The target is a DUF4440 domain-containing protein from Enterobacteriaceae: MSAYFDEVIDAHVVIENWLGRKEGSAAALMARFTHDFTLLTTGGICLDQPKVSDFFQQAGGSRAGLKIAIDSLTELARWHDGAAVLYRETQTLPGQAPTVRWSTVVFRLEGERILWRHLQETWQG

The starting binder is a nanobody (VHH): QVQLQESGGGLVQAGGSLRLSCAASERLSSFLAIGWFRQAPGREREFLAQIYGRSDTTYYAESVKDRTTISRDNAKNTVYLEMNNLNADDTGIYFCAARSRGDSFLLGPYDYWGQGTQVTVSS

The two are predicted to dock like this:
Amino acid sequence: MSAYFDEVIDAHVVIENWLGRKEGSAAALMARFTHDFTLLTTGGICLDQPKVSDFFQQAGGSRAGLKIAIDSLTELARWHDGAAVLYRETQTLPGQAPTVRWSTVVFRLEGERILWRHLQETWQG
Amino acid sequence: QVQLQESGGGLVQAGGSLRLSCAASERLSSFLAIGWFRQAPGREREFLAQIYGRSDTTYYAESVKDRTTISRDNAKNTVYLEMNNLNADDTGIYFCAARSRGDSFLLGPYDYWGQGTQVTVSS
């Protein structure tokens, strides 16, 4: 029910459509992120917003048949203009076993807009 | 450089069993997962089974789950595939493949592949 949980789910639907079917646009996807967004990947690499934008611009349609499932949504903390949410993400490509990662996102609320401020991901396995 | 070497292939009678080995050049725990695929003549490569590098969690393709077991021996850096009740449709080249624990920014594909071992099922 939380609007922050809805954003986690909605953003991954958009990512799935873009990476899997080249539906939507990289620009529309990046509009969900703050200009100072940072991503700490499962490999321990910290990426800034321009690098994440470069990835999405080049990756449209690159994951044909991608399915993303989100579960285990947990609100870790909430404050006046943001929240931290923990969730689990299962990705599957046709003909392959799934991969699973745990993610913590920090959101910034600007008016009614819920924006991704920071994301950290860790492999389950 | 990671090396995966399959062994245990060959000629097997219908109704029989196979046990394949995949020896890795690194500790199995350095991988996210190790899996087995096969490719029959004229068909696309087919996923069979996967085991995680740091846990006993396994995943099997629905088509073979009732007769297939994947396991590992950490001391030998080896992953095994056992399959029972073989039939002619099981003929093909069997590949070991591994997923790295590296950057997941792209979906973590199987980054490393063995050369494959031929399994032929005869009546």

The site combines a hydrophobic patch around target L39 and F55, a polar turn at T41 and T42, the G95 to T99 segment, and the C-terminal W123 to G125. The binder's CDR3 supplies most of the contacts, with help from CDR1, CDR2 and framework F47. Numbering runs sequentially along each chain rather than by an antibody scheme. All structures and outcomes here are computed, not measured. Each variant is compared with its parent, the best design up to that point.

If Q50V/Y52T is introduced into the binder, predicted binding weakens greatly. In the parent's CDR2, Q50 rests on target A97 and Y52 on Q124 and G125. The variant has no reliable pose, though the shorter, branched side chains plausibly fall short of these surfaces.

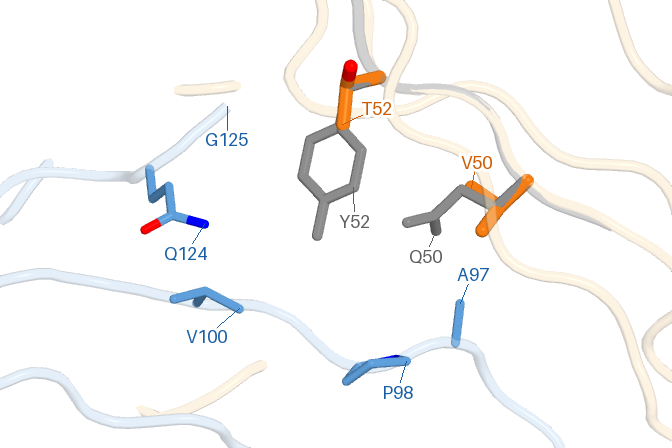
Q50V/Y52T laid onto the parent's pose near target A97, Q124 and G125, with old side chains gray, new ones orange and target residues blue. The close-ups each come from a single predicted structure, whose polar contacts are dashed; a bond that most other predictions lack is treated as absent in the text.

R99N/L107F in CDR3 also sharply lowers predicted binding. Binder R99 hydrogen bonds to target Q96 and the A97 backbone, while L107 contacts target R63. No dependable complex emerges. Asparagine may lack the reach for those bonds, but the phenylalanine could also be responsible.

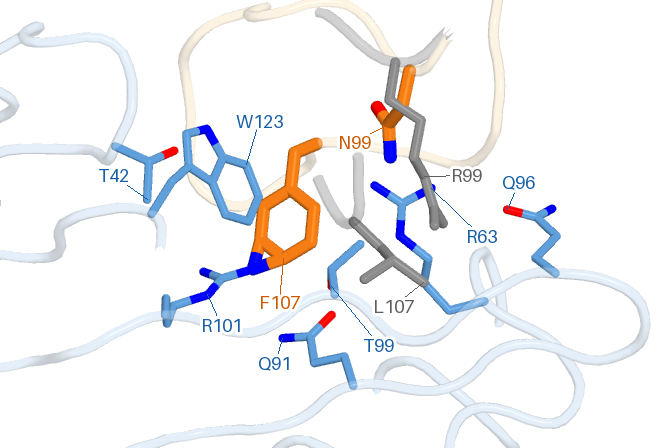
R99N/L107F with target R63, Q96 and T99.

Carrying F105M/L106F, the nanobody is predicted to bind more strongly. Binder M105 keeps target L39 and F55, gives up L47 and V52, and adds a backbone hydrogen bond to target R101. Where L106 only grazed the target's F55, F106 packs against I15, L19, F55, F56 and Q91. The ring appears to fill hydrophobic space, perhaps accommodated by the flexible methionine beside it. This variant becomes the parent.

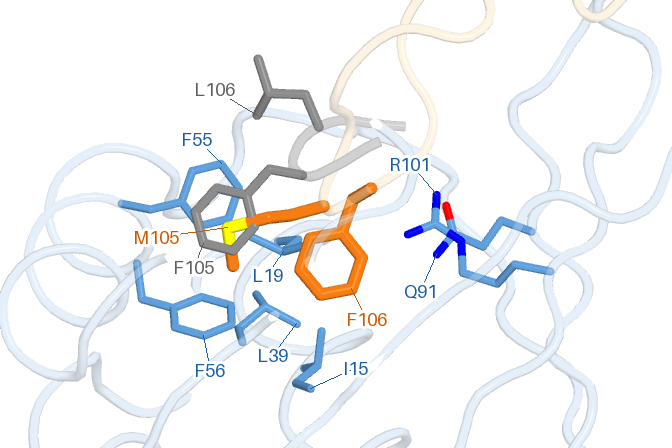
F105M/L106F among target I15, L19, L39, F55 and F56.

In a word, the prediction for Y52W/L107P/G108P is better. Binder W52 adds target P98 to its G125 contact. P107 packs on target L66, Q91 and L93, although proline, having no backbone NH, forfeits the leucine's hydrogen bond to Q91. Binder M105 now bonds there instead. P108 meets target T99 and W123, where glycine made no lasting contact, while F106 leaves I15 and F56 for R63. The prolines may stiffen CDR3 in a useful shape, but no replacement can be credited alone. All three are carried forward.

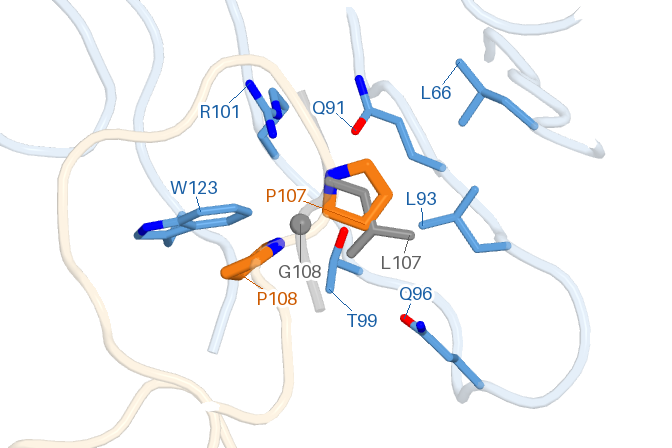
L107P/G108P beside target L66, Q91, L93, T99 and W123.

For L32T/Y110E, the takeaway is that predicted binding deteriorates severely. L32 in CDR1 lies against target T99 and W123, and Y110 in CDR3 against Q96. The variant cannot be placed with confidence. Both replacements exchange broad packing surfaces for smaller, more polar groups, a likely cost.

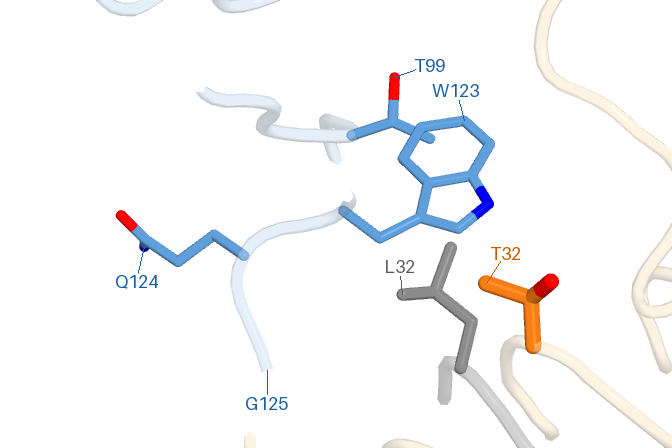
L32T near target T99 and W123.

If W52Y/F106L/P107L is introduced, binding is expected to fall steeply. These reversions remove the indole beside target P98, the ring against target L19 and F55, and the proline against target L66. No convincing pose remains, suggesting that binder M105 and P108 depend on at least some of these residues.

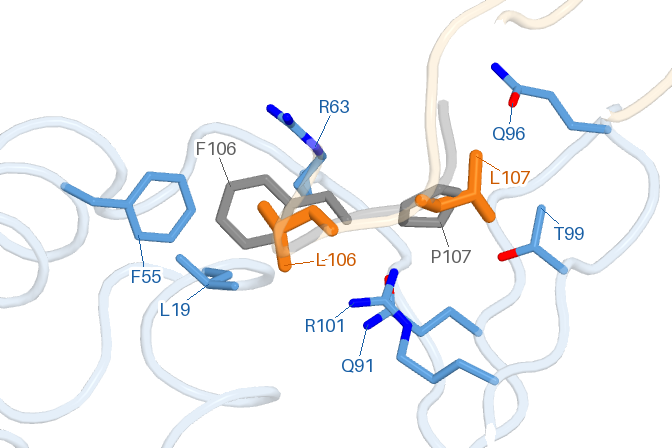
F106L/P107L near target L19, F55, R63 and Q91.

L32Y/G102S/F106Y leaves predicted binding about as it is. Binder Y32 retains target T99 and W123 and hydrogen bonds to the V100 backbone. S102, like the glycine, scarcely meets the target. Y106 keeps target L19 but leaves F55, reaching toward I15 and I68 and hydrogen bonding to E89, while binder M105 loses its bond to Q91. New hydrogen bonds need not give a net gain, since polar groups must shed water to form them. The parent is retained.

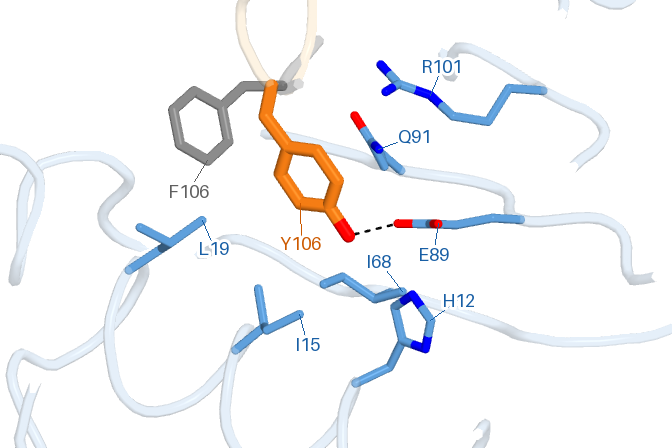
F106Y among target I15, L19, I68, E89 and Q91.

With R101K/S104Y, the nanobody is predicted to be a far weaker binder. Binder R101 hydrogen bonds through its backbone to target W123 and through its side chain to the G125 backbone, whereas K101 only brushes W123. Y104 gains packing on target T41, L47 and F55 but loses the serine's backbone bond to T42. Binder L32 and R54 also lose contacts, so the added bulk may displace the loop, and lysine's charge may be no substitute for arginine's bonding geometry.

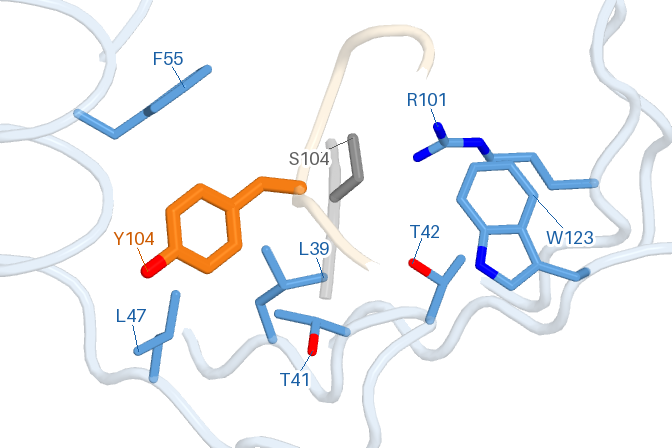
S104Y beside target T41, T42, L47 and F55.

The computed verdict on L32W/D103E/S104T is much worse. In the parent, binder D103 hydrogen bonds to target T41 and packs on G43 and I45, and the S104 backbone bonds to target T42 and R101. These side chains both grow, as does the one facing target W123. Crowding is possible, but there is no trustworthy pose to show it.

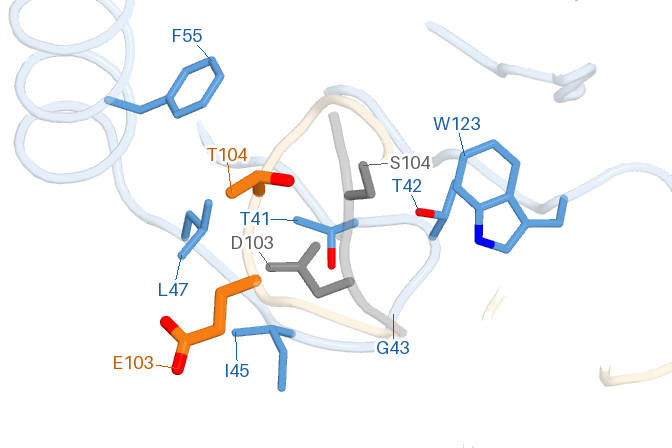
D103E/S104T near target T41, T42, G43 and I45.

The takeaway for Y59W is that predicted binding declines. Both aromatics at this CDR2 position pack on target A97 and P98. The larger ring finds no new partner, and the contacts do not explain the loss.

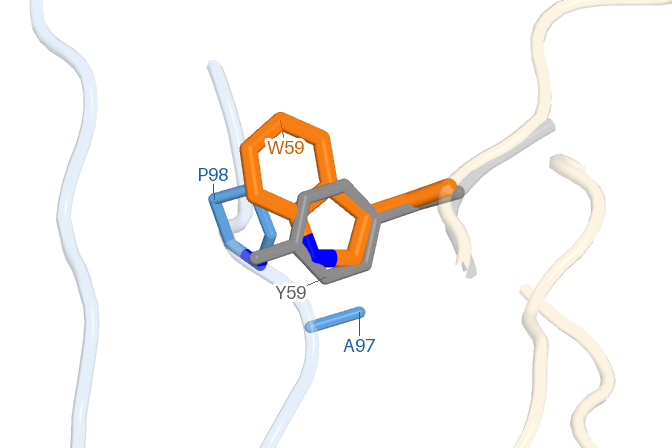
Y59W against target A97 and P98.

If R54D/Y59H/S104T is introduced, predicted binding drops a long way. The variant reverses a charge beside target G125, shrinks the ring on target A97 and P98, and branches the side chain near target T42. Its pose is unresolved. S104T has now appeared in two such variants, though never alone.

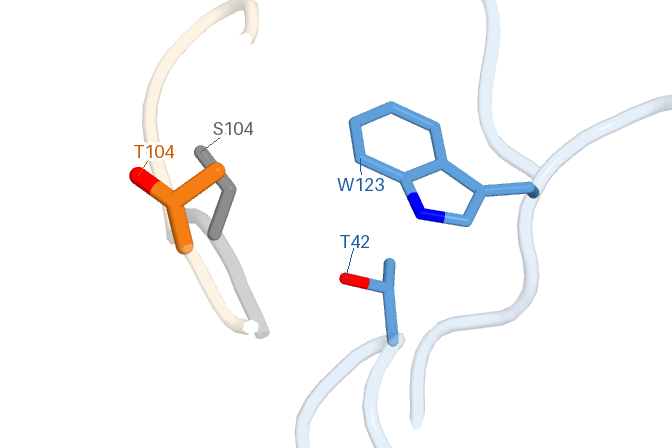
S104T near target T42 and W123.

R99W in the binder greatly weakens modelled binding and leaves no well-defined complex. A rigid indole is unlikely to reproduce arginine's hydrogen bonds to target Q96 and the A97 backbone. Together with the earlier asparagine variant, this suggests that the position needs a long, flexible donor.

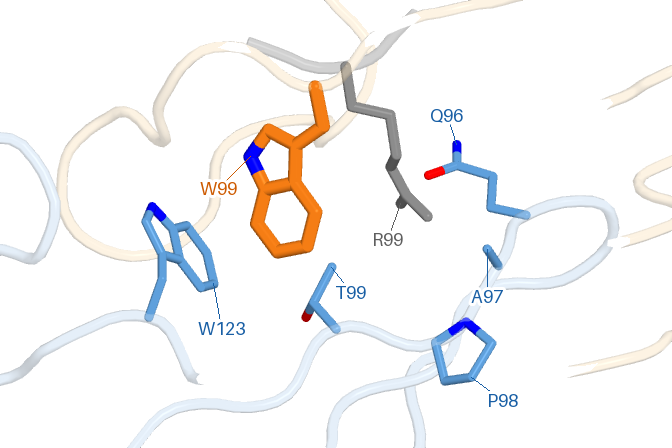
R99W beside target Q96, A97 and P98.

Carrying W52Y/M105F/F106Q, the design is expected to bind much less well. Binder Y52 exchanges target P98 for Q124. F105 spreads over more of the hydrophobic patch but lacks the methionine's backbone bonds to target Q91 and R101. Q106 hydrogen bonds to target S62 and R63 and abandons L19, while binder R101 loses its bond to G125. The new polar contacts apparently do not repay these losses.

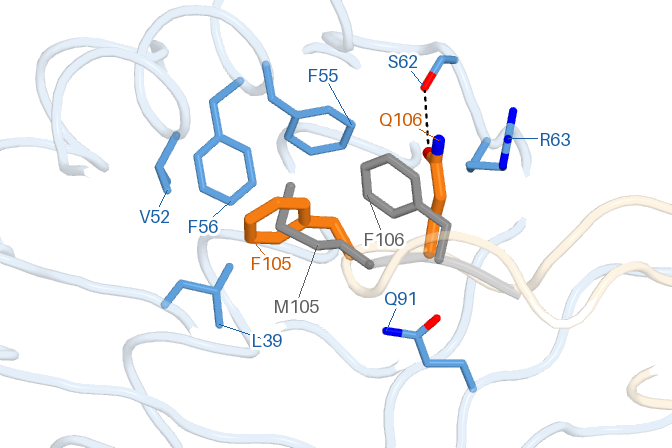
M105F/F106Q among target L39, V52, F55, S62 and R63.

Summed up briefly, the prediction for Y59H/R101N/P107V is far worse. Binder H59 keeps target P98 but loses A97. V107 regains a backbone bond to target Q91 but loses L66. N101 hardly reaches target W123, and binder W52 and R54 both part from G125. As in the lysine variant, losing this arginine accompanies a looser hold on the target's C-terminus.

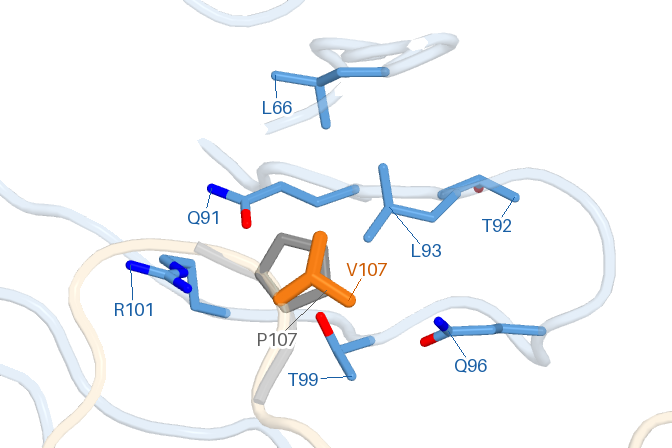
P107V near target L66, Q91 and L93.

For Y59F/F106W/P107Y, the upshot is that predicted binding deteriorates markedly. Binder F59 preserves the tyrosine's contacts, and W106 keeps target L19 and F55 but loses A59 and R63. Y107 leaves target L66 and hydrogen bonds to Q96 and the A97 backbone, the partners of binder R99, which loses its bond to Q96. The tyrosine may therefore compete with an existing interaction.

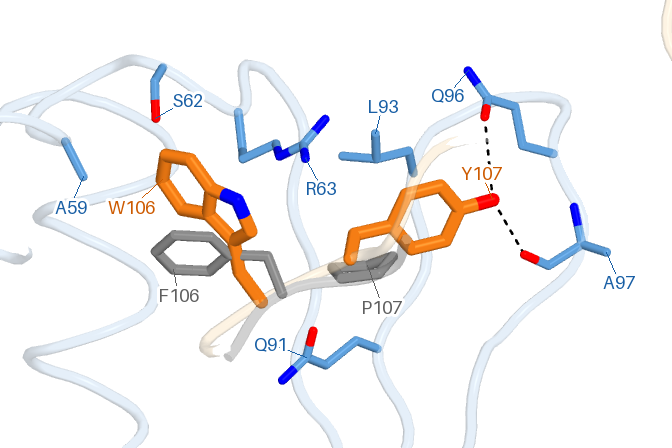
F106W/P107Y near target R63, Q91, Q96 and A97.

If L32N/W52T/G102Y is introduced, binding is predicted to weaken drastically. Small polar residues replace those covering target W123 and P98, and a large ring replaces the glycine that skirts target T42 and G43. Lost packing and crowding are both plausible, but no credible pose distinguishes them.

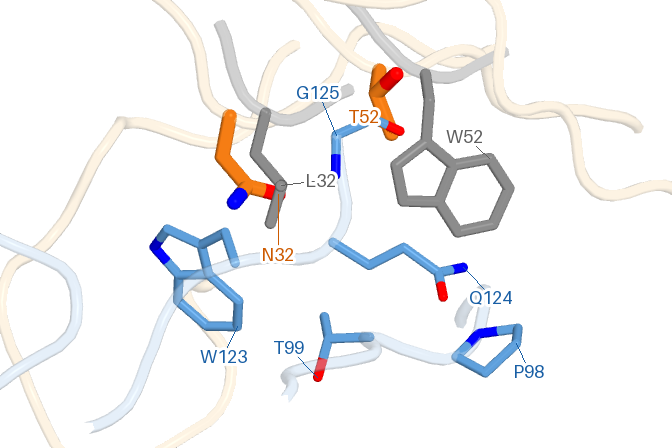
L32N/W52T near target P98, T99, W123 and G125.

T57S in CDR2 strengthens predicted binding. Neither threonine nor serine makes a persistent contact with the target, so the contacts offer no explanation. Removing the methyl group might let the loop settle differently. The replacement is carried forward.

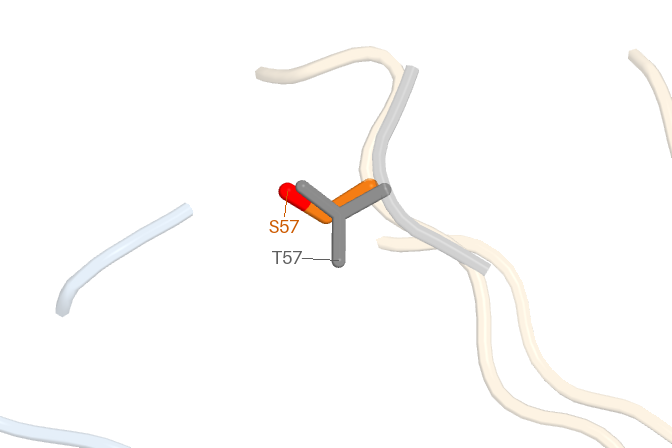
T57S, with no target residue close enough to be drawn.

Carrying Q50T, the nanobody is predicted to be a weaker binder than its parent. Both residues touch target A97, so the cause is not evident from the contacts. A short, branched side chain may suit this position less well, which would also fit the earlier valine variant.

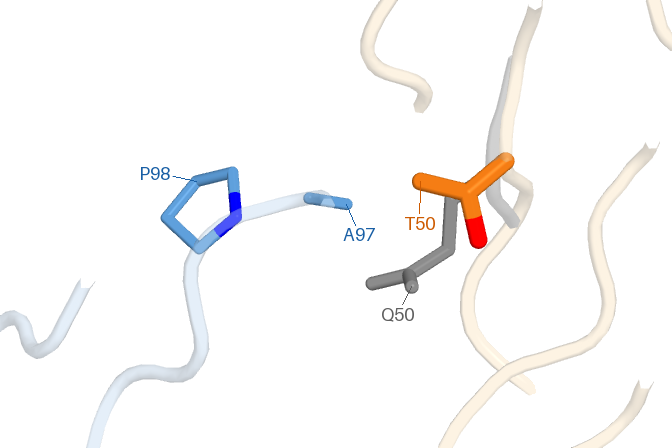
Q50T beside target A97 and P98.

The best design overall carries Y52W/T57S/F105M/L106F/L107P/G108P. It is predicted to bind far better than the starting nanobody, with moderate confidence in the modelled interface: QVQLQESGGGLVQAGGSLRLSCAASERLSSFLAIGWFRQAPGREREFLAQIWGRSDSTYYAESVKDRTTISRDNAKNTVYLEMNNLNADDTGIYFCAARSRGDSMFPPPYDYWGQGTQVTVSS

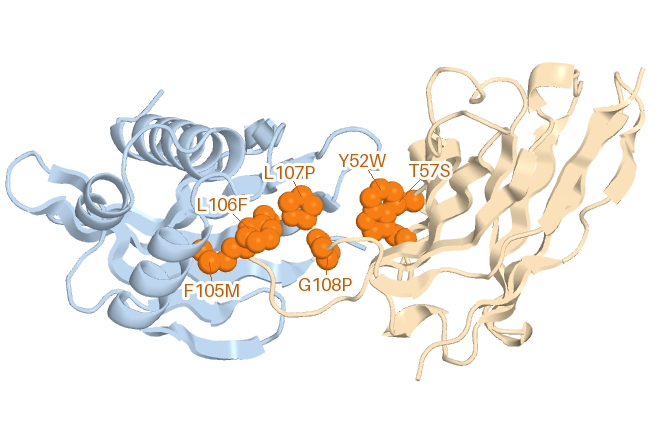
The final complex, with the target pale blue, the binder pale orange and the side chains that differ from the start as orange spheres.

For this target, the predictions favor a hydrophobic CDR3 tip held between polar anchors. At the tip, flexible binder M105 covers target L39, F55 and F56, and F106 sets a ring against L19 and F55, with tyrosine tolerated there in one combination. Binder P107 and P108 pack compactly against target L66, L93 and W123. The anchors are binder R99, bonding to target Q96 and A97, binder R101, holding the C-terminus, and the short D103 and S104 at target T41 and T42. Around them, the models favor binder L32 on target W123, Y110 on Q96, W52 by G125, Q50 and Y59 along the A97 to P98 segment, and serine at binder position 57.

The predictions argue against replacing either arginine, enlarging the residues that face target T41 and T42, putting large aromatics at binder position 107, or exchanging the packing residues for small polar ones. Most of these cautions come from combined replacements and are less certain than those against R99W, Y59W and Q50T, each of which lowers predicted binding on its own.